The target is a carrier domain-containing protein from Streptomyces.

Target sequence: MTSPVQTVREFILGRNPQLGQVPDDLDLIDSRAINSLAFVEFIFLLEEITGEAIDPEDVNLDDFRTVKAIEARFFEQKAAR

Starting antibody Fv, with heavy (HC) and light (LC) chains each numbered sequentially: VH: EVQLQESGPGLVKPSQSLSLTCTVTGYSITSGYYWNWLRQLPGNKLEWMGYINYDGDTYYNPSLKRRISITRDTSKNQFFLQLNSVTTEDTATYYCARSETDDPITFYYWGQGTSVTVSS VL: DIQMTQTTSSLSASLGDRVTISCRASQDIYNYLNWYQQKPDGTVKLLIYYTNKLQSGVPSRFSGSGSGTDYSLTISNLDQDDIATYFCQQSVYLPATFGGGTKLEIK

Folding the sequences together gives this model.
């Protein structure tokens, strides 16, 4: 089964033939693994995965800087305890 | 148990093409994994040349891009290296290797290697 | 391309010794660092992947460590069967790139 975070890795790998892996702490912005054009497509992907609209005014670039940050911002389940 | 075995001519003249075969047993090359060619040049210089994956997609080292072709024959469970316009600098031991679908450039299984000399 | 450097090209040690082979990457490779053993007959096998994970069938006297750009392979209780050349290799960026190798000899 493909997890949300794995879907994000596949999106990044598919657009970056120079990568063999997407490390959790690779800076996706500085490495240009997500460029400005791909960023729009990426936001649409996140909306599809989460089922929630992403308000452009709430976009913080640091939330998208690493796979780790993306998981924490968009995919981390709140504890159901 | 997957096994890989390189075969082909050990001597090639300059300006000709180098053609090698990797015969795979114990696993179907269309069922998964990445199928790689590597070489060891004089001075212990290991170089990854490229792969063909289970879907038939290829990726080549940019250093070889205009000279290299990797193909396969799925009915014989073999994949092939062709290196065009060889020079003496292509003298090396050539290896085929398998890597995982989610780890495409970690080489878990290697063939025994075959020596190729480029000489007039 | 990511350059991988093994500054020590050969090592000489005694049976039972502990040796450490160093490897440095030209940039961060996020622990995607592999070690291979090439025996004198030219056969190659994977020893360690992802810095410190042993491939199946590899003795536990082999271990790996490191992070960032600096990595090492340690062989404890050196055995005659360990005569080989050892290569590091990064597996995060294409093309795959290898260090120049460290030849281990038993004196």
């Amino acid at each position: 089964m493909t997890s949300p975070v794995q879907t994000v890795r596949e999106f990044i790998l598919g657009r970056n033939p120079q990568l063999g892996q997407v490390p959790d702490d690779l800076d996706l912005i500085d490495s240009r693994a997500i460029n400005s054009l791909a960023f729009v497509e990426f936001i649409f992907l996140l909306e599809e995965i989460t089922g929630e609209a992403i308000d452009p005014e709430d976009v913080n670039l640091d939330d998208f800087r690493t796979v780790k940050a993306i998981e924490a911002r968009f995919f981390e389940q709140k504890a159901a305890r | 148990e997957v096994q890989l075995q390189e075969s082909g001519p050990g001597l090639v003249k300059p300006s000709q093409s180098l053609s090698l075969t990797c015969t795979v047993t114990g696993y179907s090359i269309t069922s998964g994994y990445y199928w790689n060619w590597l070489r060891q040049l004089p001075g212990n210089k290991l170089e990854w040349m490229g792969y063909i994956n289970y879907d038939g997609d290829t990726y080549y080292n940019p250093s070889l891009k205009r000279r290299i072709s990797i193909t396969r024959d799925t009915s014989k469970n073999q994949f092939f290296l062709q290196l065009n316009s060889v020079t003496t600098e292509d003298t090396a031991t050539y290896y085929c290797a398998r890597s995982e679908t989610d780890d495409p450039i970690t080489f878990y299984y290697w063939g025994q290697g075959t020596s190729v000399t480029v000489s007039s | 391309d990511i350059q991988m450097t093994q500054t020590t090209s050969s090592l000489s040690a005694s049976l039972g010794d502990r040796v450490t082979i160093s490897c440095r990457a030209s940039q961060d490779i996020y622990n995607y660092l592999n070690w291979y053993q090439q025996k004198p007959d030219g056969t190659v096998k994977l020893l360690i992947y992802y810095t410190n994970k042993l491939q199946s069938g590899v003795p536990s006297r082999f271990s790996g460590s490191g992070s960032g750009t600096d990595y090492s392979l340690t062989i404890s209780n050196l055995d005659q069967d360990d005569i080989a050349t050892y290569f590091c290799q990064q597996s995060v960026y294409l093309p795959a790139t290898f260090g120049g190798g460290t030849k281990l000899e038993i004196k």

Every structure and effect described here was predicted by computer rather than measured.

## Round 1: HC 104 and LC 30

The replacements were P to R at HC position 104, which grazed target G20, and Y to E at LC position 30, which rested against target P23, D25 and L26. With both present, predicted binding was greatly diminished. The variant had no reliable pose, so contacts could not explain why.

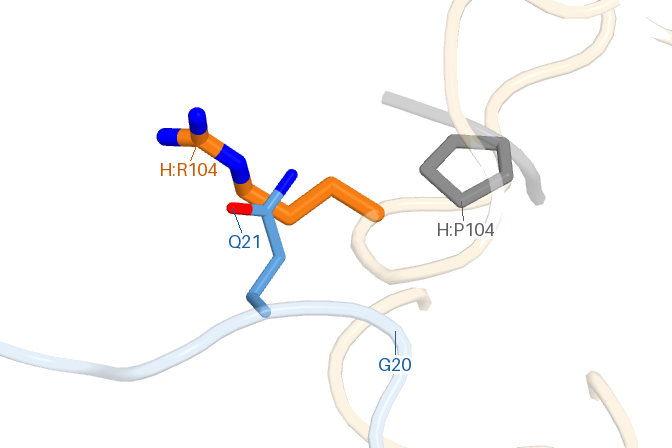
P to R at HC 104, overlaid on the earlier pose near target G20 and Q21, with the old side chain gray, the new one orange and target residues blue. Dashes in these pictures mark polar contacts in a single prediction; a bond that most other predictions lack is treated as absent in the text.

## Round 2: HC 103 and LC 92

Next came D to H at HC position 103 and V to H at LC position 92. The aspartate hydrogen-bonded to target Q21, while the valine touched P23 and paired its backbone with G20 and Q21. Against the current lead, still the starting design, modelled binding was far weaker. No dependable pose emerged, though bulky rings may have crowded Q21.

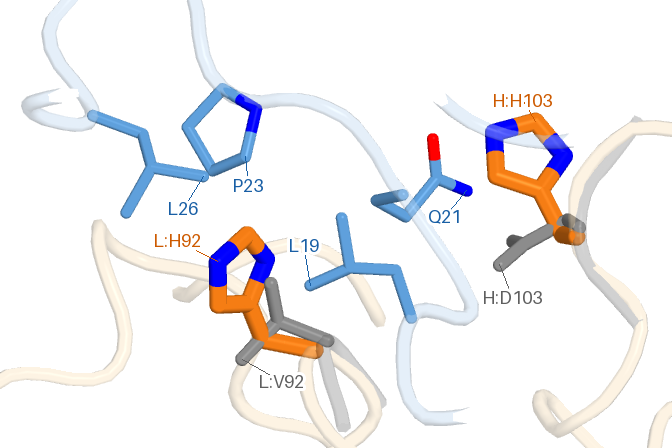
V to H at LC 92 and D to H at HC 103, overlaid on the earlier pose near target L19, Q21, P23 and L26.

## Round 3: HC 59 and 103

Y to R at HC position 59, which lay against target P17, joined D to N at HC position 103, the Q21 partner. Introducing them left predicted affinity about unchanged, and neither was kept. HC R59 hydrogen-bonded to the target backbone at L13 and L19, while HC N103 only brushed Q21. Gain and loss may have cancelled.

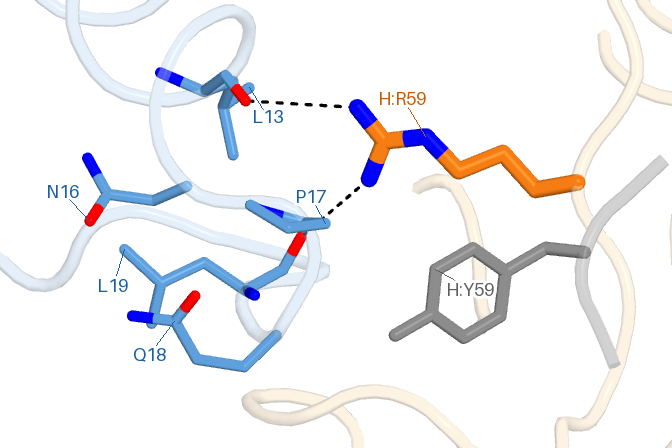
Y to R at HC 59, with target L13 and N16 through L19.

## Round 4: HC 103 and LC 32

D to E at HC position 103 lengthened the side chain bonded to target Q21. Y to F at LC position 32 removed the hydroxyl from a ring touching Q21 and P23. The binder ended up binding far worse in the prediction. Both replacements were conservative, and without a trustworthy pose the cause stayed unclear.

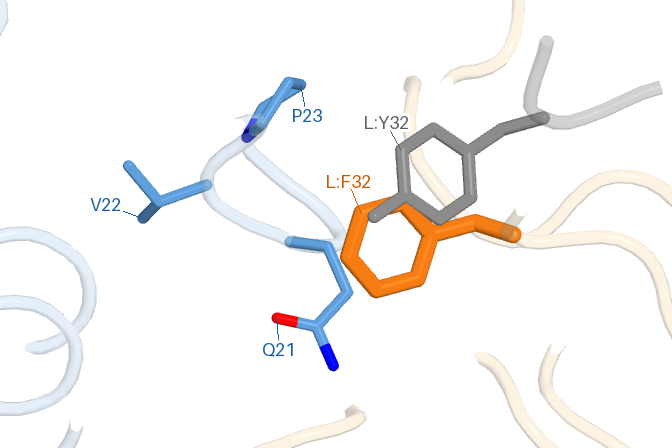
Y to F at LC 32, with target Q21, V22 and P23.

## Round 5: HC 105 and LC 32

I to G at HC position 105, which had no lasting target contact, accompanied Y to L at LC position 32, beside target Q21 and P23. This variant was expected to far surpass the current lead in binding, and took its place.

HC G105 formed a backbone hydrogen bond with target G20, and LC L32 kept the tyrosine's contacts. HC T101 and P104 also reached the target helix at E10 and L13, respectively. Smaller side chains plausibly let CDR-H3 settle closer, though neither replacement was tested alone.

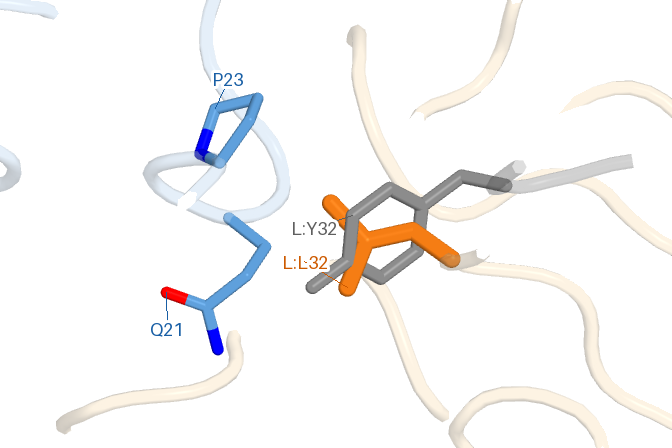
Y to L at LC 32, with target Q21 and P23.

## Round 6: HC 51 and LC 94

The replacements were Y to T at HC position 51, which skimmed target P17, and L to S at LC position 94, which touched L19 and G20 and bonded to the Q18 backbone. The predicted effect was strongly unfavorable. LC S94 kept only the backbone bond, HC T51 made no steady contact, and HC Y59 left P17 and Q18. Reduced packing around this loop probably contributed.

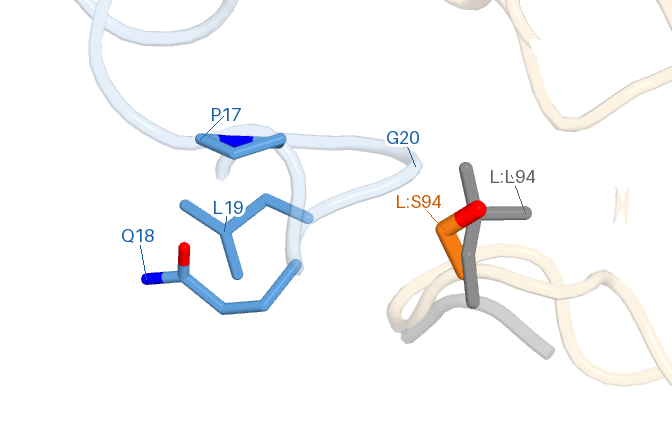
L to S at LC 94, with target P17 through G20.

## Round 7: HC 59, HC 103 and LC 32

Y to R at HC position 59 and D to N at HC position 103 returned, alongside L to N at LC position 32. The old residues respectively touched target P17 and Q18, hydrogen-bonded to Q21, and touched Q21 and P23. With these replacements, computed binding fell sharply.

HC R59 bonded to the P17 backbone, but HC D102 and N103 made no hydrogen bond to Q21, and LC N32 lost P23. A polar amide likely suited that proline less than leucine did.

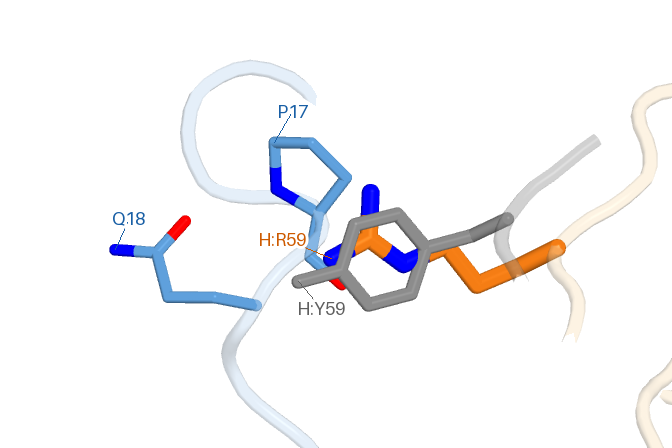
Y to R at HC 59, with target P17 and Q18.

## Round 8: HC 59, HC 105 and LC 50

This round combined Y to K at HC position 59, G to S at HC position 105 and Y to H at LC position 50. The old residues respectively touched target P17 and Q18, bonded to G20, and grazed D24. Versus the current lead, predicted binding was much weaker.

HC K59 made only glancing contacts, HC S105 lost the backbone bond, and LC H50 drifted from D24. Even serine may have been too large for a close approach to G20.

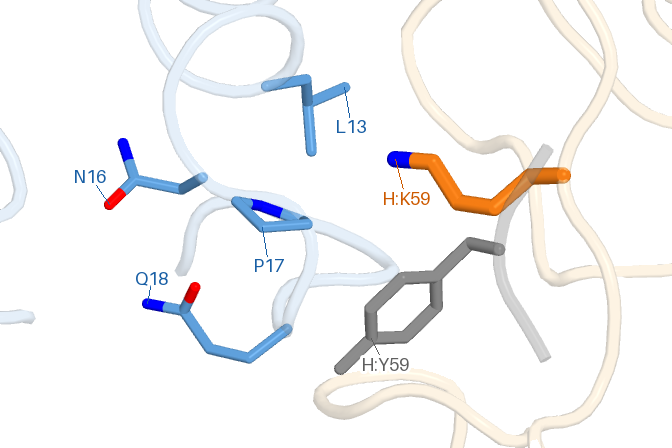
Y to K at HC 59, with target L13, N16, P17 and Q18.

## Round 9: HC 102, HC 104 and LC 92

D to G at HC position 102 came with P to R at HC position 104 and V to I at LC position 92. The aspartate touched target Q6 and bonded to Q21 through its backbone, while the proline lay against L13 and G20. The valine touched P23 and bonded to G20 and Q21. Introducing all three increased predicted affinity, making this the current lead.

HC R104 hydrogen-bonded to the target backbone at L13, N16, P17, L19 and G20. Arginine's long reach and multiple donors suit exposed carbonyls where a helix ends. HC Y34, Y54 and the G102 backbone bonded to target E10, perhaps helped by removing a nearby negative charge. LC I92 retained G20 and P23. Credit belonged to the combination, especially since HC R104 had fared poorly alongside LC E30 in round 1.

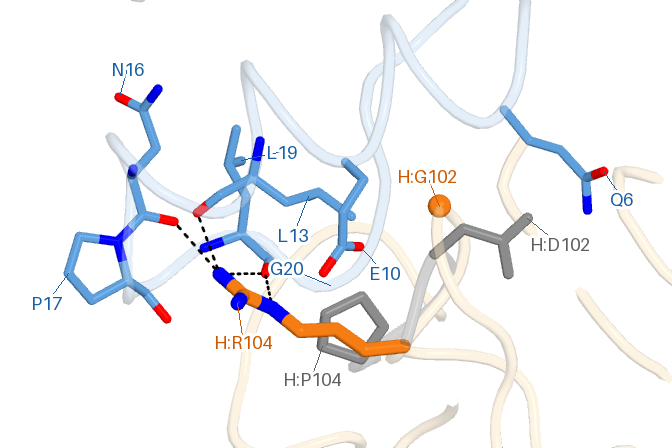
P to R at HC 104 and D to G at HC 102, with target residues including E10, L13, N16, P17, L19 and G20.

## Round 10: HC 101 and LC 30

T to S at HC position 101, against target E10, was paired with Y to E at LC position 30, against P23. The binder ended up with far worse modelled binding. HC S101 only grazed E10, and HC Y34 and Y54 lost their bonds to it, suggesting that threonine's methyl had supported the arrangement. LC E30 kept P23 but sat near the like-charged D25.

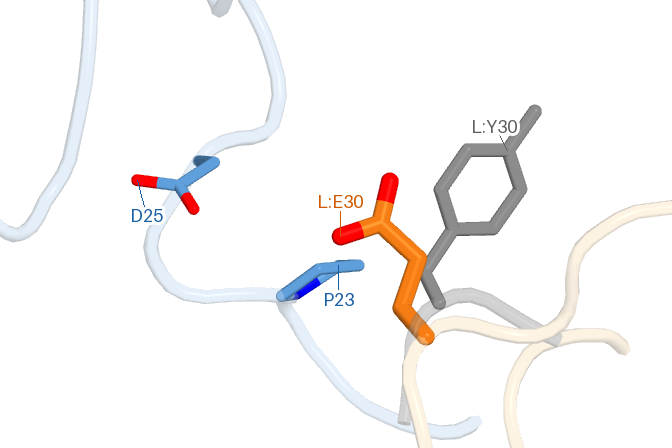
Y to E at LC 30, with target P23 and D25.

## Round 11: LC 30 and 52

Y to E at LC position 30, beside target P23, was tried with N to S at LC position 52, which had no regular target contact. The variant was expected to fall well short of the current lead. LC E30 still touched P23, but hydrogen bonds from HC D103 to Q21 and LC Y50 to D24 disappeared. Which replacement disturbed them was unclear.

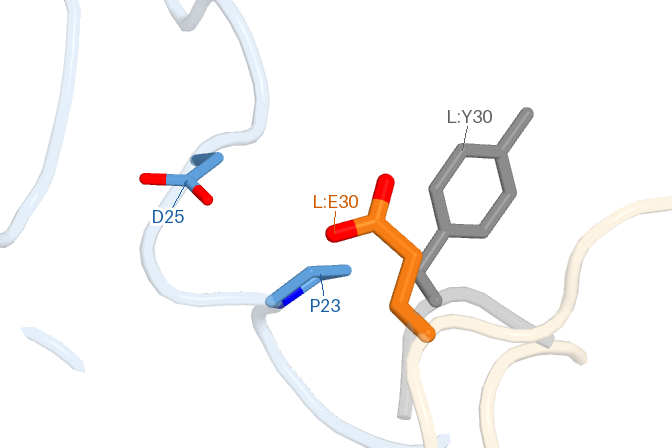
Y to E at LC 30, with target P23 and D25.

## Round 12: HC 33 and LC 30

Y to N at HC position 33, which lacked a steady target contact, accompanied Y to E at LC position 30, again beside P23. The predicted effect was favorable, and this became the current lead. HC N33 stayed off the target and LC E30 kept P23, so contacts did not explain the gain. The contrast with rounds 10 and 11 suggested that the accompanying replacement mattered.

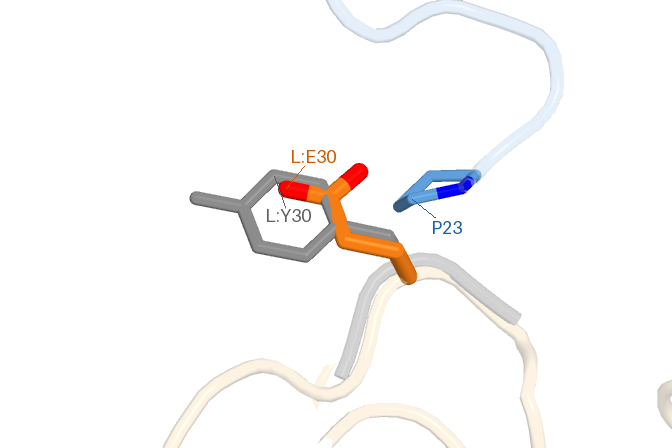
Y to E at LC 30, with target P23.

## Round 13: LC 32 and 94

L to S at LC position 32 replaced a residue touching target Q21 and P23. L to N at LC position 94 replaced one touching G20 and bonded to the Q18 backbone. In their presence, predicted binding dropped steeply.

LC N94 added backbone partners at target P17 and L19, but LC S32 scarcely reached Q21 and P23. The pose shifted, loosening CDR-H3's hold on Q21. New hydrogen bonds apparently could not make up for lost packing.

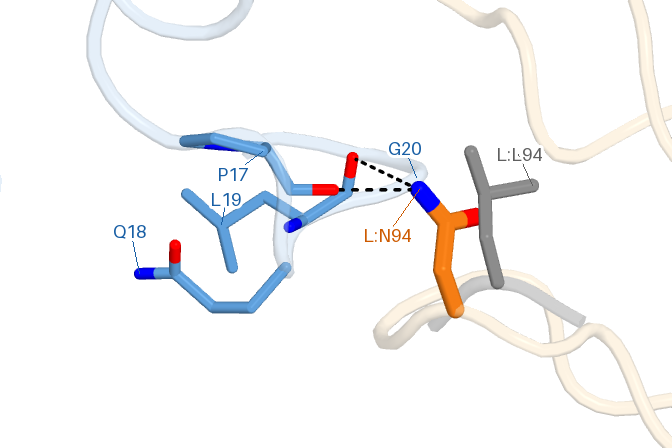
L to N at LC 94, with target P17 through G20.

## Round 14: HC 102, LC 32 and LC 93

G to F at HC position 102 joined L to V at LC position 32 and Y to F at LC position 93. The glycine's backbone bonded to target E10 and Q21, the leucine touched Q21 and P23, and the tyrosine touched L19. Against the current lead, computed binding was far weaker.

Both LC positions kept their contacts. HC F102 lay against target Q6, E10 and L13 without glycine's hydrogen bonds, and HC Y34 and Y54 lost E10. The ring probably obstructed that polar cluster.

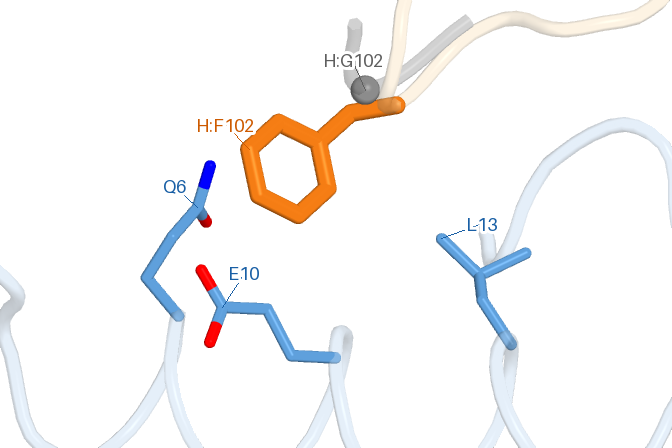
G to F at HC 102, with the old binder overlaid on the new pose near target Q6, E10 and L13.

## Round 15: HC 102 and 104

G to N at HC position 102, bonded to target E10 and Q21, came with R to N at HC position 104, bonded along the backbone between L13 and G20. Introducing them greatly decreased predicted affinity. HC N104 kept only G20, presumably being too short to reach further. HC N102 touched E10, but the hydrogen bonds from this position and from HC Y34 and Y54 to that glutamate were gone.

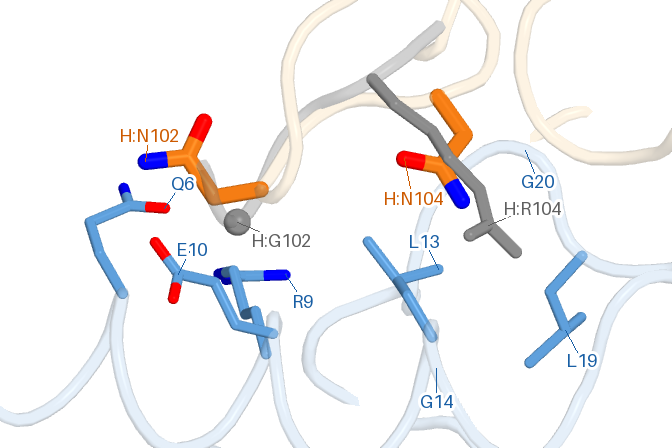
R to N at HC 104 and G to N at HC 102, with target residues including E10, L13, L19 and G20.

## What the predictions favored

The round 12 design was the overall best, with a confidently modelled interface and far stronger predicted binding than the start. It carried HC N33, G102, R104 and G105, plus LC E30, L32 and I92.

Final sequence: VH: EVQLQESGPGLVKPSQSLSLTCTVTGYSITSGNYWNWLRQLPGNKLEWMGYINYDGDTYYNPSLKRRISITRDTSKNQFFLQLNSVTTEDTATYYCARSETGDRGTFYYWGQGTSVTVSS VL: DIQMTQTTSSLSASLGDRVTISCRASQDIENLLNWYQQKPDGTVKLLIYYTNKLQSGVPSRFSGSGSGTDYSLTISNLDQDDIATYFCQQSIYLPATFGGGTKLEIK

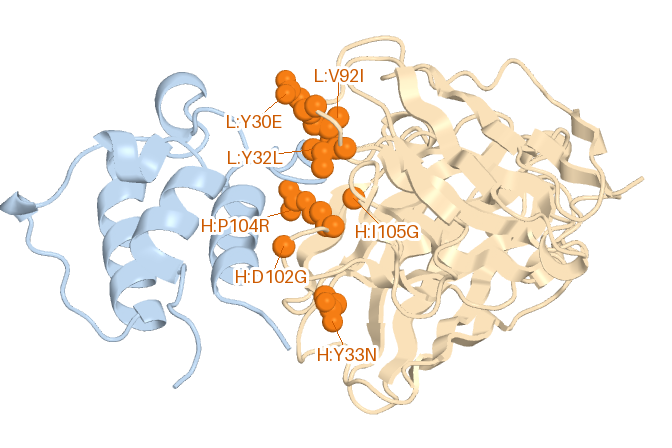
The final complex, with the target pale blue, the binder pale orange and side chains that differ from the start as orange spheres.

The predictions favored a binder that gripped target E10 and the loop from N16 to D24. Around E10, that meant tyrosine hydroxyls at HC 34 and 54, threonine at HC 101 and glycine at HC 102. Along the loop, it meant arginine at HC 104 to reach the backbone, glycine at HC 105 to approach G20, and aspartate at HC 103 for Q21. Nonpolar packing came from HC Y59 at P17, LC Y93 and L94 at L19 and G20, and LC L32 and I92 at P23.

They disfavored variants with side chains at HC 102 or 105 once glycine was in place, shorter residues at HC 101 or 104, or small polar residues at LC 32 or 94. Glutamate at LC 30 depended on context. Because replacements always came in groups, these preferences remained inferences about any single position.